# Nanobody variants against a DUF86 domain-containing protein

The target was a DUF86 domain-containing protein from Methanobrevibacter sp.

Target sequence: MIDKNATESMEQAVCYELRNIIKEHGAFYNSEHEGYAILLEEVEELKESVDVIQRYLSDLWTNIRNNEIKNINLDGIGNWARSAAEEAIQVAAVSEKFLSSVNKNTL

Starting nanobody, numbered sequentially rather than by an antibody scheme: QVQLQESGGGLVQAGGSLRLSCAASGSVPSLRSITWYRQAPGKQREWVATMNRHGNTAYASSVEGRFTLSRDNAKNTVYLQMNSLKPEDTAVYYCNLYRGGVDYWGQGTQVTVSS

This is the structural model for those sequences.
């Protein structure tokens, strides 16, 4: 588990990202279909970052068996883990915007 | 529906270069992550390289420093520049795109590197 200060930093990043999305694209999605489509895209980008980490991990294992650890495998895992964290922040921000869009229509 | 078409394969001497293309068409209005795989006869399919929609790249250690990904968003095409080719690079090269729970594959392009 990461500590509370790091957790608060993540929450701030989600808030900043949501504000940026709203500034560029407005506070609401035009429909639930649009909201779903954009959320799906962000989730698939997160999955891709994880898949790249797994490809580097498999490559790393092959190199370990050959007594040849390569910096590219570990650098790749680290860099793409940071990309996955960024994609997760995007997913959270888009989910918040979608929730706000749904709640706009609730009376 | 997404269609992928690889091109640019051929016969080349060791130390030579080729540039492969992966062109996406159909229901894909913009490029997504494109991954290259290769398969030599009698071997399992092997990851080669990935470029995501933001242009970030990843390379298998066997090709790192020799192969370079690039893209042309206007053409919905990703390129794989292959330099310093070795006989071990001989394979059918496939591009792959994952979208909506489905993997899309091209038909492949043959690369043959003679010694």
């Amino acid at each position: 588990m990461i500590d509370k200060n790091a957790t608060e930093s993540m929450e701030q990043a989600v808030c900043y990202e949501l504000r940026n999305i709203i500034k560029e694209h407005g506070a609401f999605y035009n429909s639930e279909h649009e909201g779903y489509a954009i959320l799906l895209e962000e989730v698939e980008e997160l999955k891709e970052s994880v898949d790249v980490i797994q490809r580097y991990l498999s490559d790393l294992w092959t190199n370990i068996r050959n007594n040849e650890i390569k910096n590219i495998n570990l650098d790749g895992i680290g860099n793409w883990a940071r990309s996955a964290a960024e994609e997760a922040i995007q997913v959270a921000a888009v989910s918040e915007k979608f929730l706000s869009s749904v709640n706009k229509n609730t009376l | 529906q997404v269609q992928l078409q690889e091109s640019g394969g051929g016969l080349v001497q060791a130390g030579g270069s080729l540039r492969l293309s992966c062109a996406a068409s159909g229901s894909v209005p913009s490029l997504r992550s494109i991954t290259w795989y290769r398969q030599a006869p009698g071997k399992q399919r092997e990851w080669v390289a990935t470029m995501n929609r933001h242009g970030n790249t990843a390379y298998a250690s066997s090709v790192e420093g020799r192969f370079t990904l690039s893209r042309d968003n206007a053409k919905n095409t990703v390129y794989l520049q292959m330099n310093s080719l070795k006989p071990e690079d001989t394979a059918v090269y496939y591009c792959n795109l994952y979208r909506g729970g489905v993997d899309y594959w091209g038909q492949g392009t043959q690369v043959t590197v003679s010694s």

All structures and binding effects here were computed, not measured, and may be mistaken.

## 1. T35->I

The binder's T35, in CDR1, hydrogen-bonded to target R55. With isoleucine there, the model judged the variant less likely to bind than the starting design, which remained the running best. I35 only grazed R55, while binder T50 lost its own bond to R55 and binder S33 lost contact with target E48. The threonine hydroxyl probably helped hold the arginine in place.

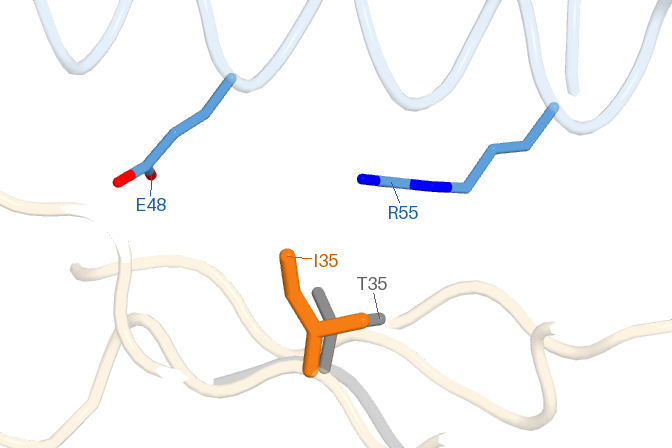
T35->I near target E48 and R55, with the old side chain gray, the new one orange and target residues blue. Dashes in these pictures mark polar contacts in a single prediction; the text goes by what most predictions agree on, which may be fewer bonds.

## 2. Y98->F

In CDR3, binder Y98 lay against target K47. Phenylalanine made binding less likely, by the model, and was dropped. The ring still met K47, so the contacts did not explain the loss, though the hydroxyl may suit such charged surroundings.

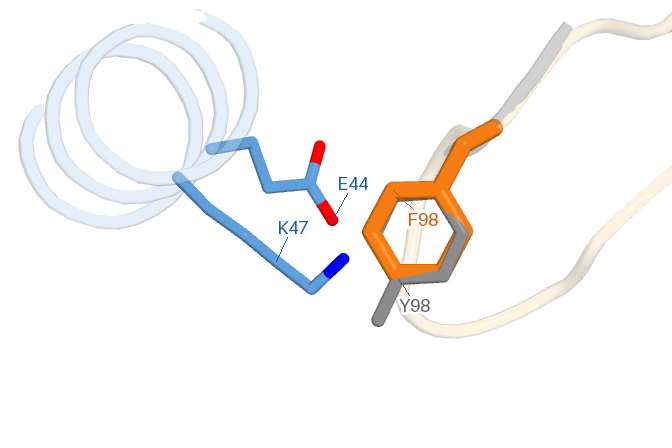
Y98->F beside target E44 and K47.

## 3. N56->S

Binder N56, in CDR2, rested on target W80. The serine variant was about as likely to bind, by the model, and the running best stood. S56 also touched W80, suggesting that the asparagine amide added little there.

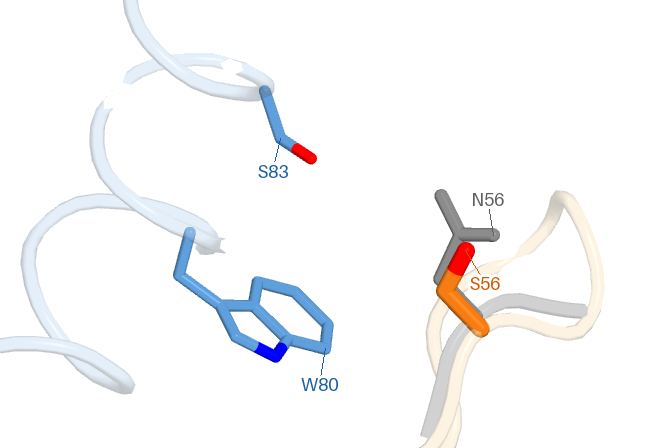
N56->S beside target W80 and S83.

## 4. S33->A + T57->W

The binder's S33, in CDR1, sat against target E48, and its T57, in CDR2, only brushed target Y56 and W80. The model rated the double swap more likely to bind, and it became the running best. A33 kept the E48 contact and added a backbone hydrogen bond to it, while W57 made a backbone hydrogen bond to W80. Both loops may have settled more closely onto the target, but neither swap could be credited alone.

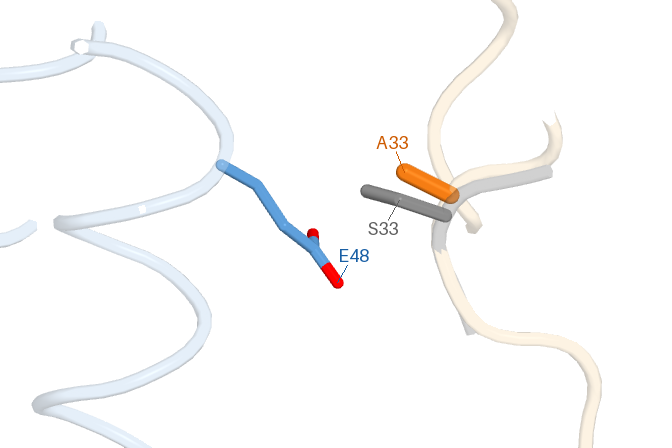
The S33->A swap beside target E48.

## 5. T50->S

Binder T50, in CDR2, touched target V52 and hydrogen-bonded to target R55. Serine left the design far less likely to bind in the model, so threonine stayed. S50 kept the R55 bond but no longer reached V52. Binder R53 gained a salt bridge to target E48, but binder R32 lost one to target E44, and the backbone bonds of binder A33 and W57 disappeared. The missing methyl group had probably helped seat the nanobody against the valine.

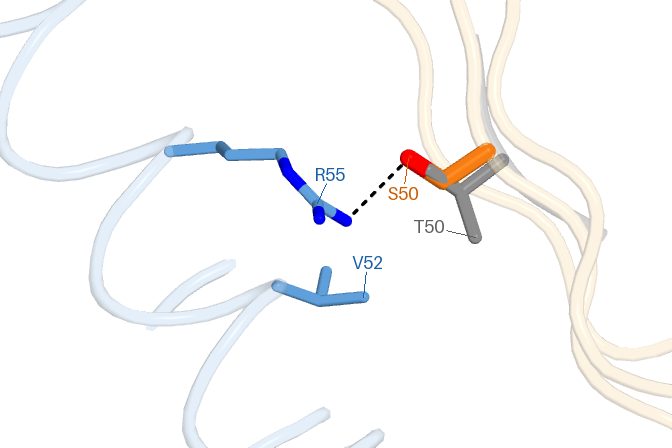
T50->S beside target V52 and R55.

## 6. A33->D

Binder A33 touched target E48 and bonded to it through the backbone. By the model, an aspartate here was far less likely to bind than the running best, and it was discarded. D33 put a negative charge close to E48, the backbone bond vanished, and binder R32 lost its salt bridge to target E44. Repulsion between the carboxylates was the likely cause.

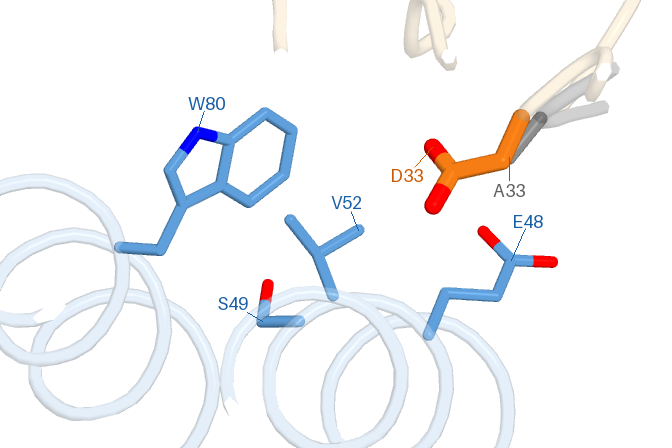
A33->D among target E48, S49, V52 and W80.

## 7. A33->R

Arginine replaced the same binder alanine next to target E48. Predicted binding became far less likely, and A33 was retained. The model could not place this variant reliably, so no new contacts could be read. A positive charge would complement E48, but the site probably lacked room for so long a side chain.

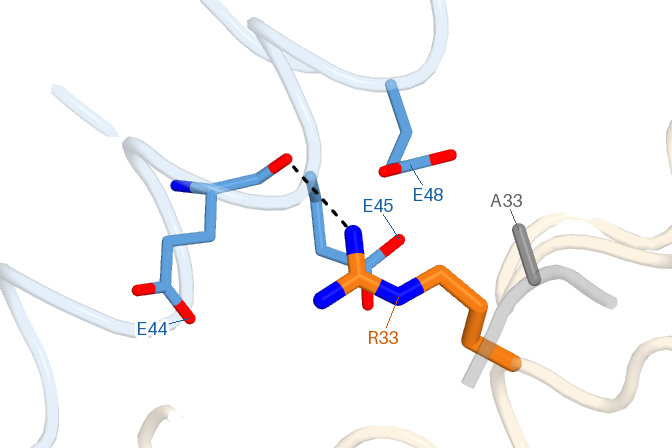
A33->R near target E44, E45 and E48.

## 8. Y98->F + G101->Q

In the running best, binder Y98 leaned on target E44 and K47, and binder G101, also in CDR3, made a backbone hydrogen bond to E44. The pair of swaps came out far less likely to bind, by the model, and neither was kept. Those contacts all survived, and Q101 added one with target L40, leaving the drop unexplained. Y98->F had been unfavorable alone in an earlier background, but the glutamine's share could not be isolated.

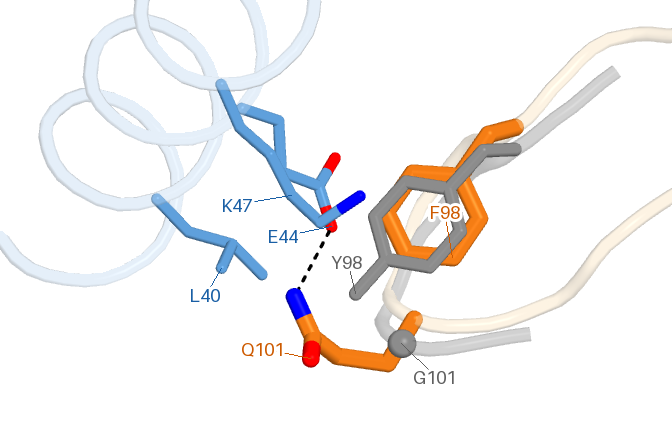
Y98->F + G101->Q beside target L40, E44 and K47.

## 9. G101->R

Binder G101, with its backbone bond to target E44, was next changed on its own. The model found the arginine variant less likely to bind, so glycine remained. R101 preserved the bond but formed no salt bridge, despite the acidic neighbor. Nothing in the contacts accounted for the decline.

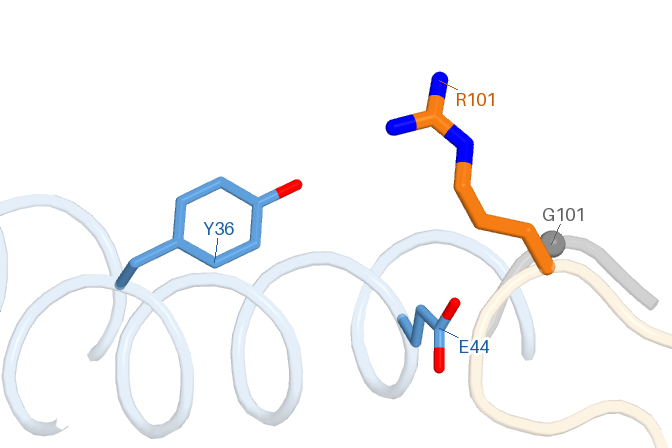
G101->R near target Y36 and E44.

## 10. R32->T

The binder's R32, in CDR1, formed salt bridges with target E41, E44 and E48 and also lay along E44. With threonine, binding was far less likely by the model, and the swap was rejected. T32 made only glancing contact with E48, and the backbone bonds from binder A33 to E48 and binder G101 to E44 were lost. Binder R53 picked up a salt bridge to E48, evidently not enough to compensate. The long, positive arginine seemed to anchor the binder on this cluster of glutamates.

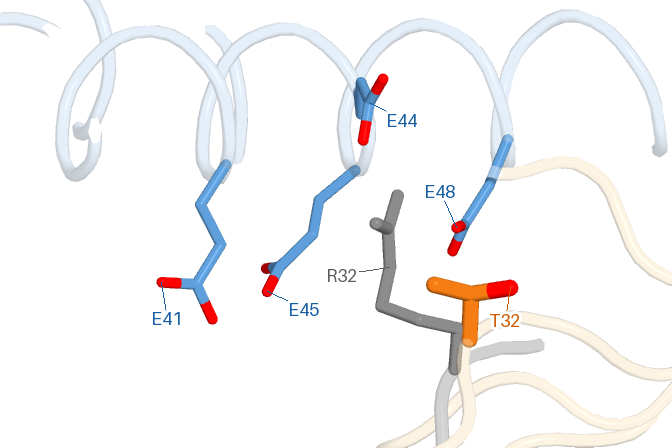
R32->T facing target E41, E44, E45 and E48.

## 11. T50->L

Leucine took the place of binder T50, which touched target V52 and bonded to target R55. This variant was far less likely to bind, according to the model, and was set aside. No dependable arrangement of the complex emerged. Leucine is bulkier and has no hydroxyl, so together with the serine result this suggested a snug site needing both threonine's shape and its hydrogen bond.

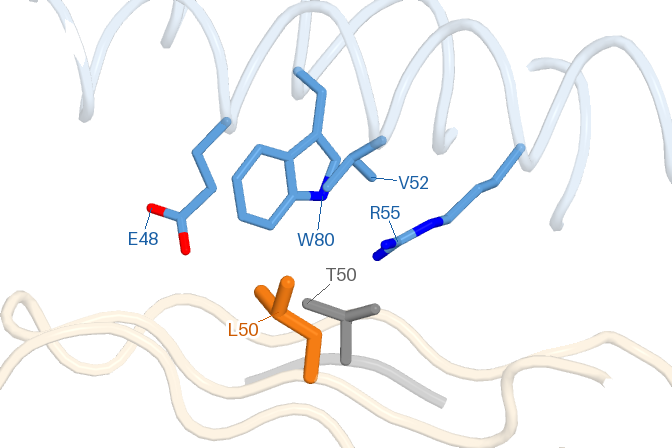
T50->L among target E48, V52, R55 and W80.

## 12. R53->K

Binder R53, in CDR2, made salt bridges to target E41 and E45 and rested against E45. Lysine made the design more likely to bind, by the model, and joined S33->A + T57->W in the running best. K53 kept the contact and salt bridge with E45 but gave up E41. The gain was not obvious from the contacts, although a slimmer cation may have fitted better near binder R32, which already engaged E41.

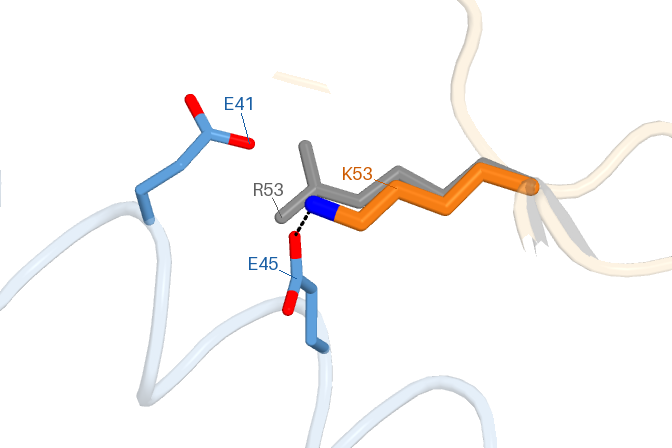
R53->K beside target E41 and E45.

## 13. G101->I

Isoleucine was tried at binder G101, whose backbone bonded to target E44. The model put it down as far less likely to bind, and the running best was unchanged. The complex was too uncertain for contacts to be assigned. A side chain that branches next to the backbone may have prevented the loop shape that glycine allowed.

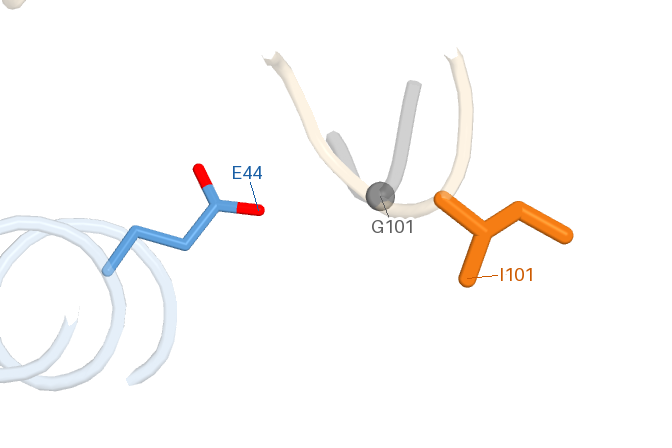
G101->I near target E44.

## 14. G101->E

The same binder glycine, bonded to target E44, was swapped for glutamate. Binding was about equally likely by the model, and G101 stayed. E101 held the backbone bond, while binder R32 gained contact with target E41 and lost a hydrogen bond to the E44 backbone. Glycine was therefore not essential, though the contacts did not show why glutamate was tolerated near this acidic surface when arginine was not.

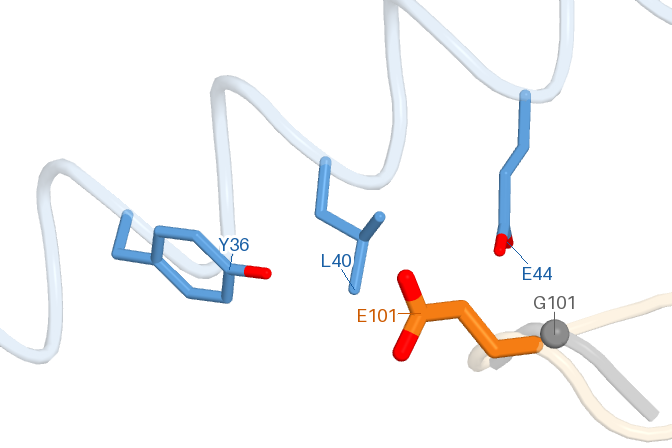
G101->E near target Y36, L40 and E44.

## 15. N52->R

Binder N52, in CDR2, lay against target W80. An arginine there proved far less likely to bind in the model and was not carried forward. R52 still touched W80, and it added salt bridges to target E48 and E87 and a hydrogen bond to target S49. However, binder A33 lost its backbone bond to E48, and binder K53 lost its hold on target E45. The large side chain apparently won its contacts by displacing more useful ones.

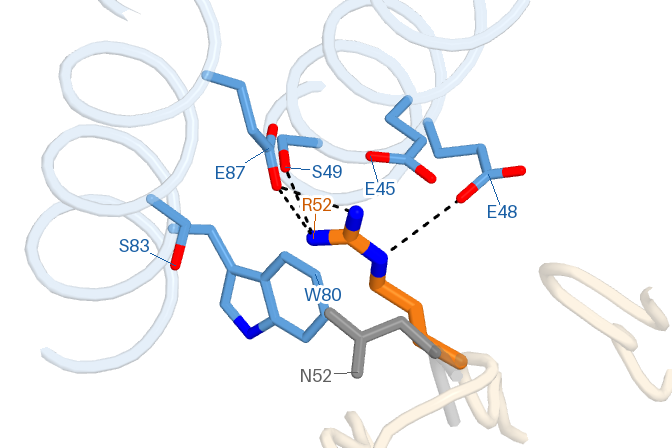
N52->R among target E45, E48, S49, W80, S83 and E87.

## 16. N56->L

Binder N56 still rested on target W80 when it was swapped for leucine. By the model, the result was more likely to bind, and it became the running best. L56 met the same tryptophan. A nonpolar side chain probably covered the aromatic ring better, which also fitted the lack of change when polar serine replaced polar asparagine.

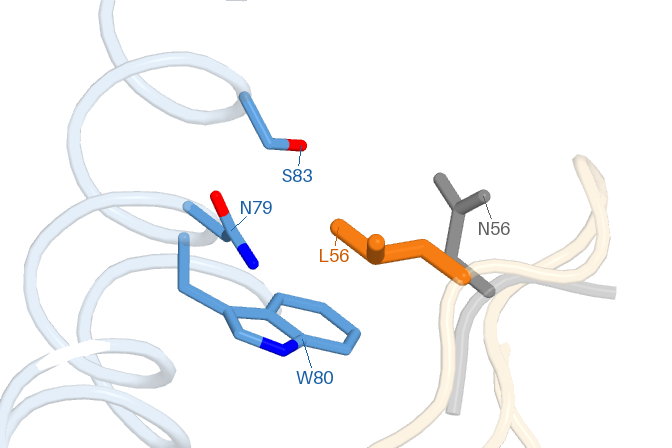
N56->L beside target N79, W80 and S83.

## 17. A33->S + R99->L

Binder A33 had its contact and backbone bond with target E48, and binder R99, in CDR3, formed a salt bridge with target E41. Together the swaps made binding less likely, by the model, and both were dropped. S33 touched and hydrogen-bonded to E48, though no longer through the backbone. L99 scarcely reached target E44, and neither it nor binder R32 paired with E41. Leaving E41 without these partners plausibly hurt, but the effects of the swaps could not be separated.

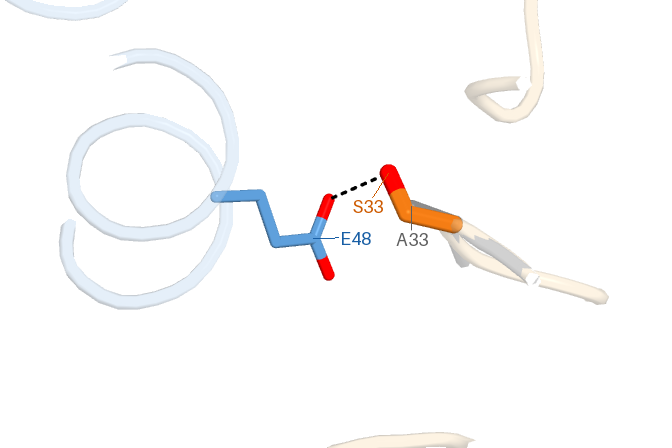
The A33->S swap beside target E48.

## 18. N52->S

Serine replaced binder N52 at its contact with target W80. The model considered this variant less likely to bind than the running best, so asparagine was kept. S52 still touched W80, and the contacts gave no clear reason. With arginine also unfavorable, the site may prefer an intermediate size.

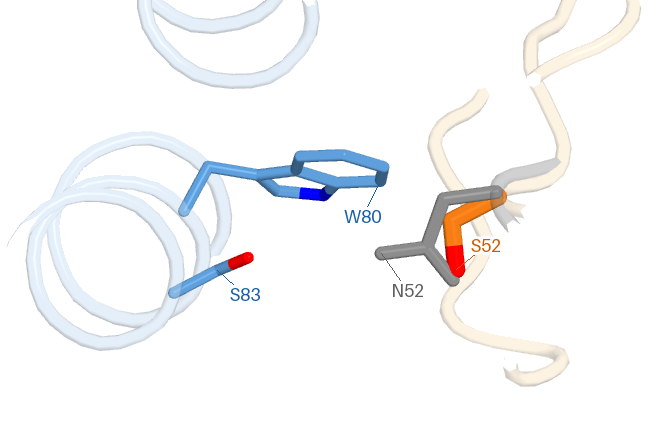
N52->S beside target W80 and S83.

## 19. A33->V

Valine was placed at binder A33, which touched target E48 and bonded to it through the backbone. The variant was far less likely to bind, by the model, and alanine remained. V33 touched E48 without the backbone bond, and contacts from binder K53 to target E45 and binder Y98 to target K47 were lost. Even this modest extra bulk probably pushed the surfaces apart, consistent with the aspartate and arginine results.

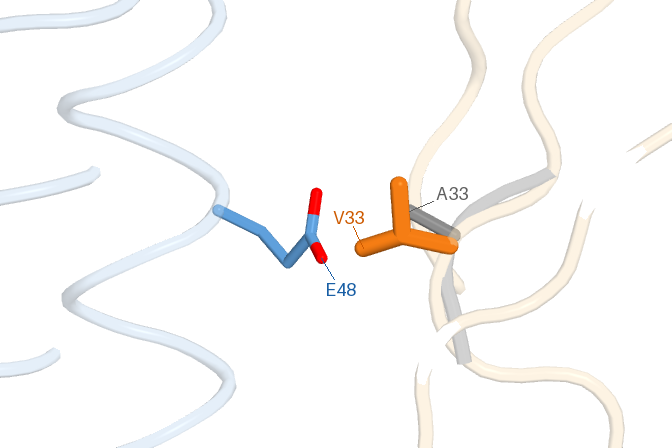
A33->V beside target E48.

## The final design

The overall best came from variant 16 and carried S33->A + R53->K + N56->L + T57->W. By the model, it was far more likely to bind than the starting nanobody, and its interface was predicted with confidence.

Final sequence: QVQLQESGGGLVQAGGSLRLSCAASGSVPSLRAITWYRQAPGKQREWVATMNKHGLWAYASSVEGRFTLSRDNAKNTVYLQMNSLKPEDTAVYYCNLYRGGVDYWGQGTQVTVSS

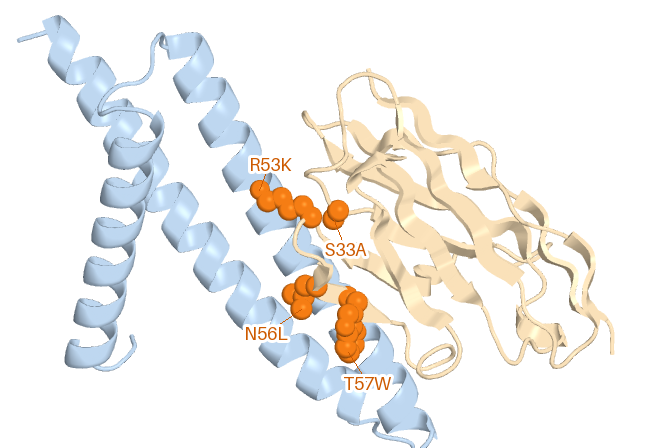
The whole final complex, with the target pale blue, the binder pale orange and the side chains that differ from the start as orange spheres.

## What this target wants from a binder

The predictions favored positive side chains facing the target's helical stretch of E41, E44, E45 and E48. Arginine at binder position 32 spanned much of it, lysine at 53 paired with E45, and R99 paired with E41. Extra positive charge was no general remedy, since arginine was unfavorable at binder positions 33, 52 and 101.

Near target E48, the model preferred a very small residue at binder position 33, with alanine allowing a backbone bond. Bulk and negative charge were the things to avoid there. Around target V52 and R55, it favored threonine at binder positions 35 and 50, each offering a hydroxyl to the arginine.

At target W80, the predictions favored leucine at binder position 56 and asparagine at 52. The backbone of binder W57 also bonded there, though that swap was only tested alongside S33->A. Against target E44 and K47, tyrosine was preferred to phenylalanine at binder position 98, and glycine or glutamate to isoleucine at 101.

Binder Y37, W47, A58, Y59, S61 and E64 extended the predicted interface across target R55, Y56, D59, N63 and I72, and binder G100 bonded to target E44, but none was varied. Overall, the predictions favored side chains that fitted the available space and preserved the backbone bonds to target E44, E48 and W80.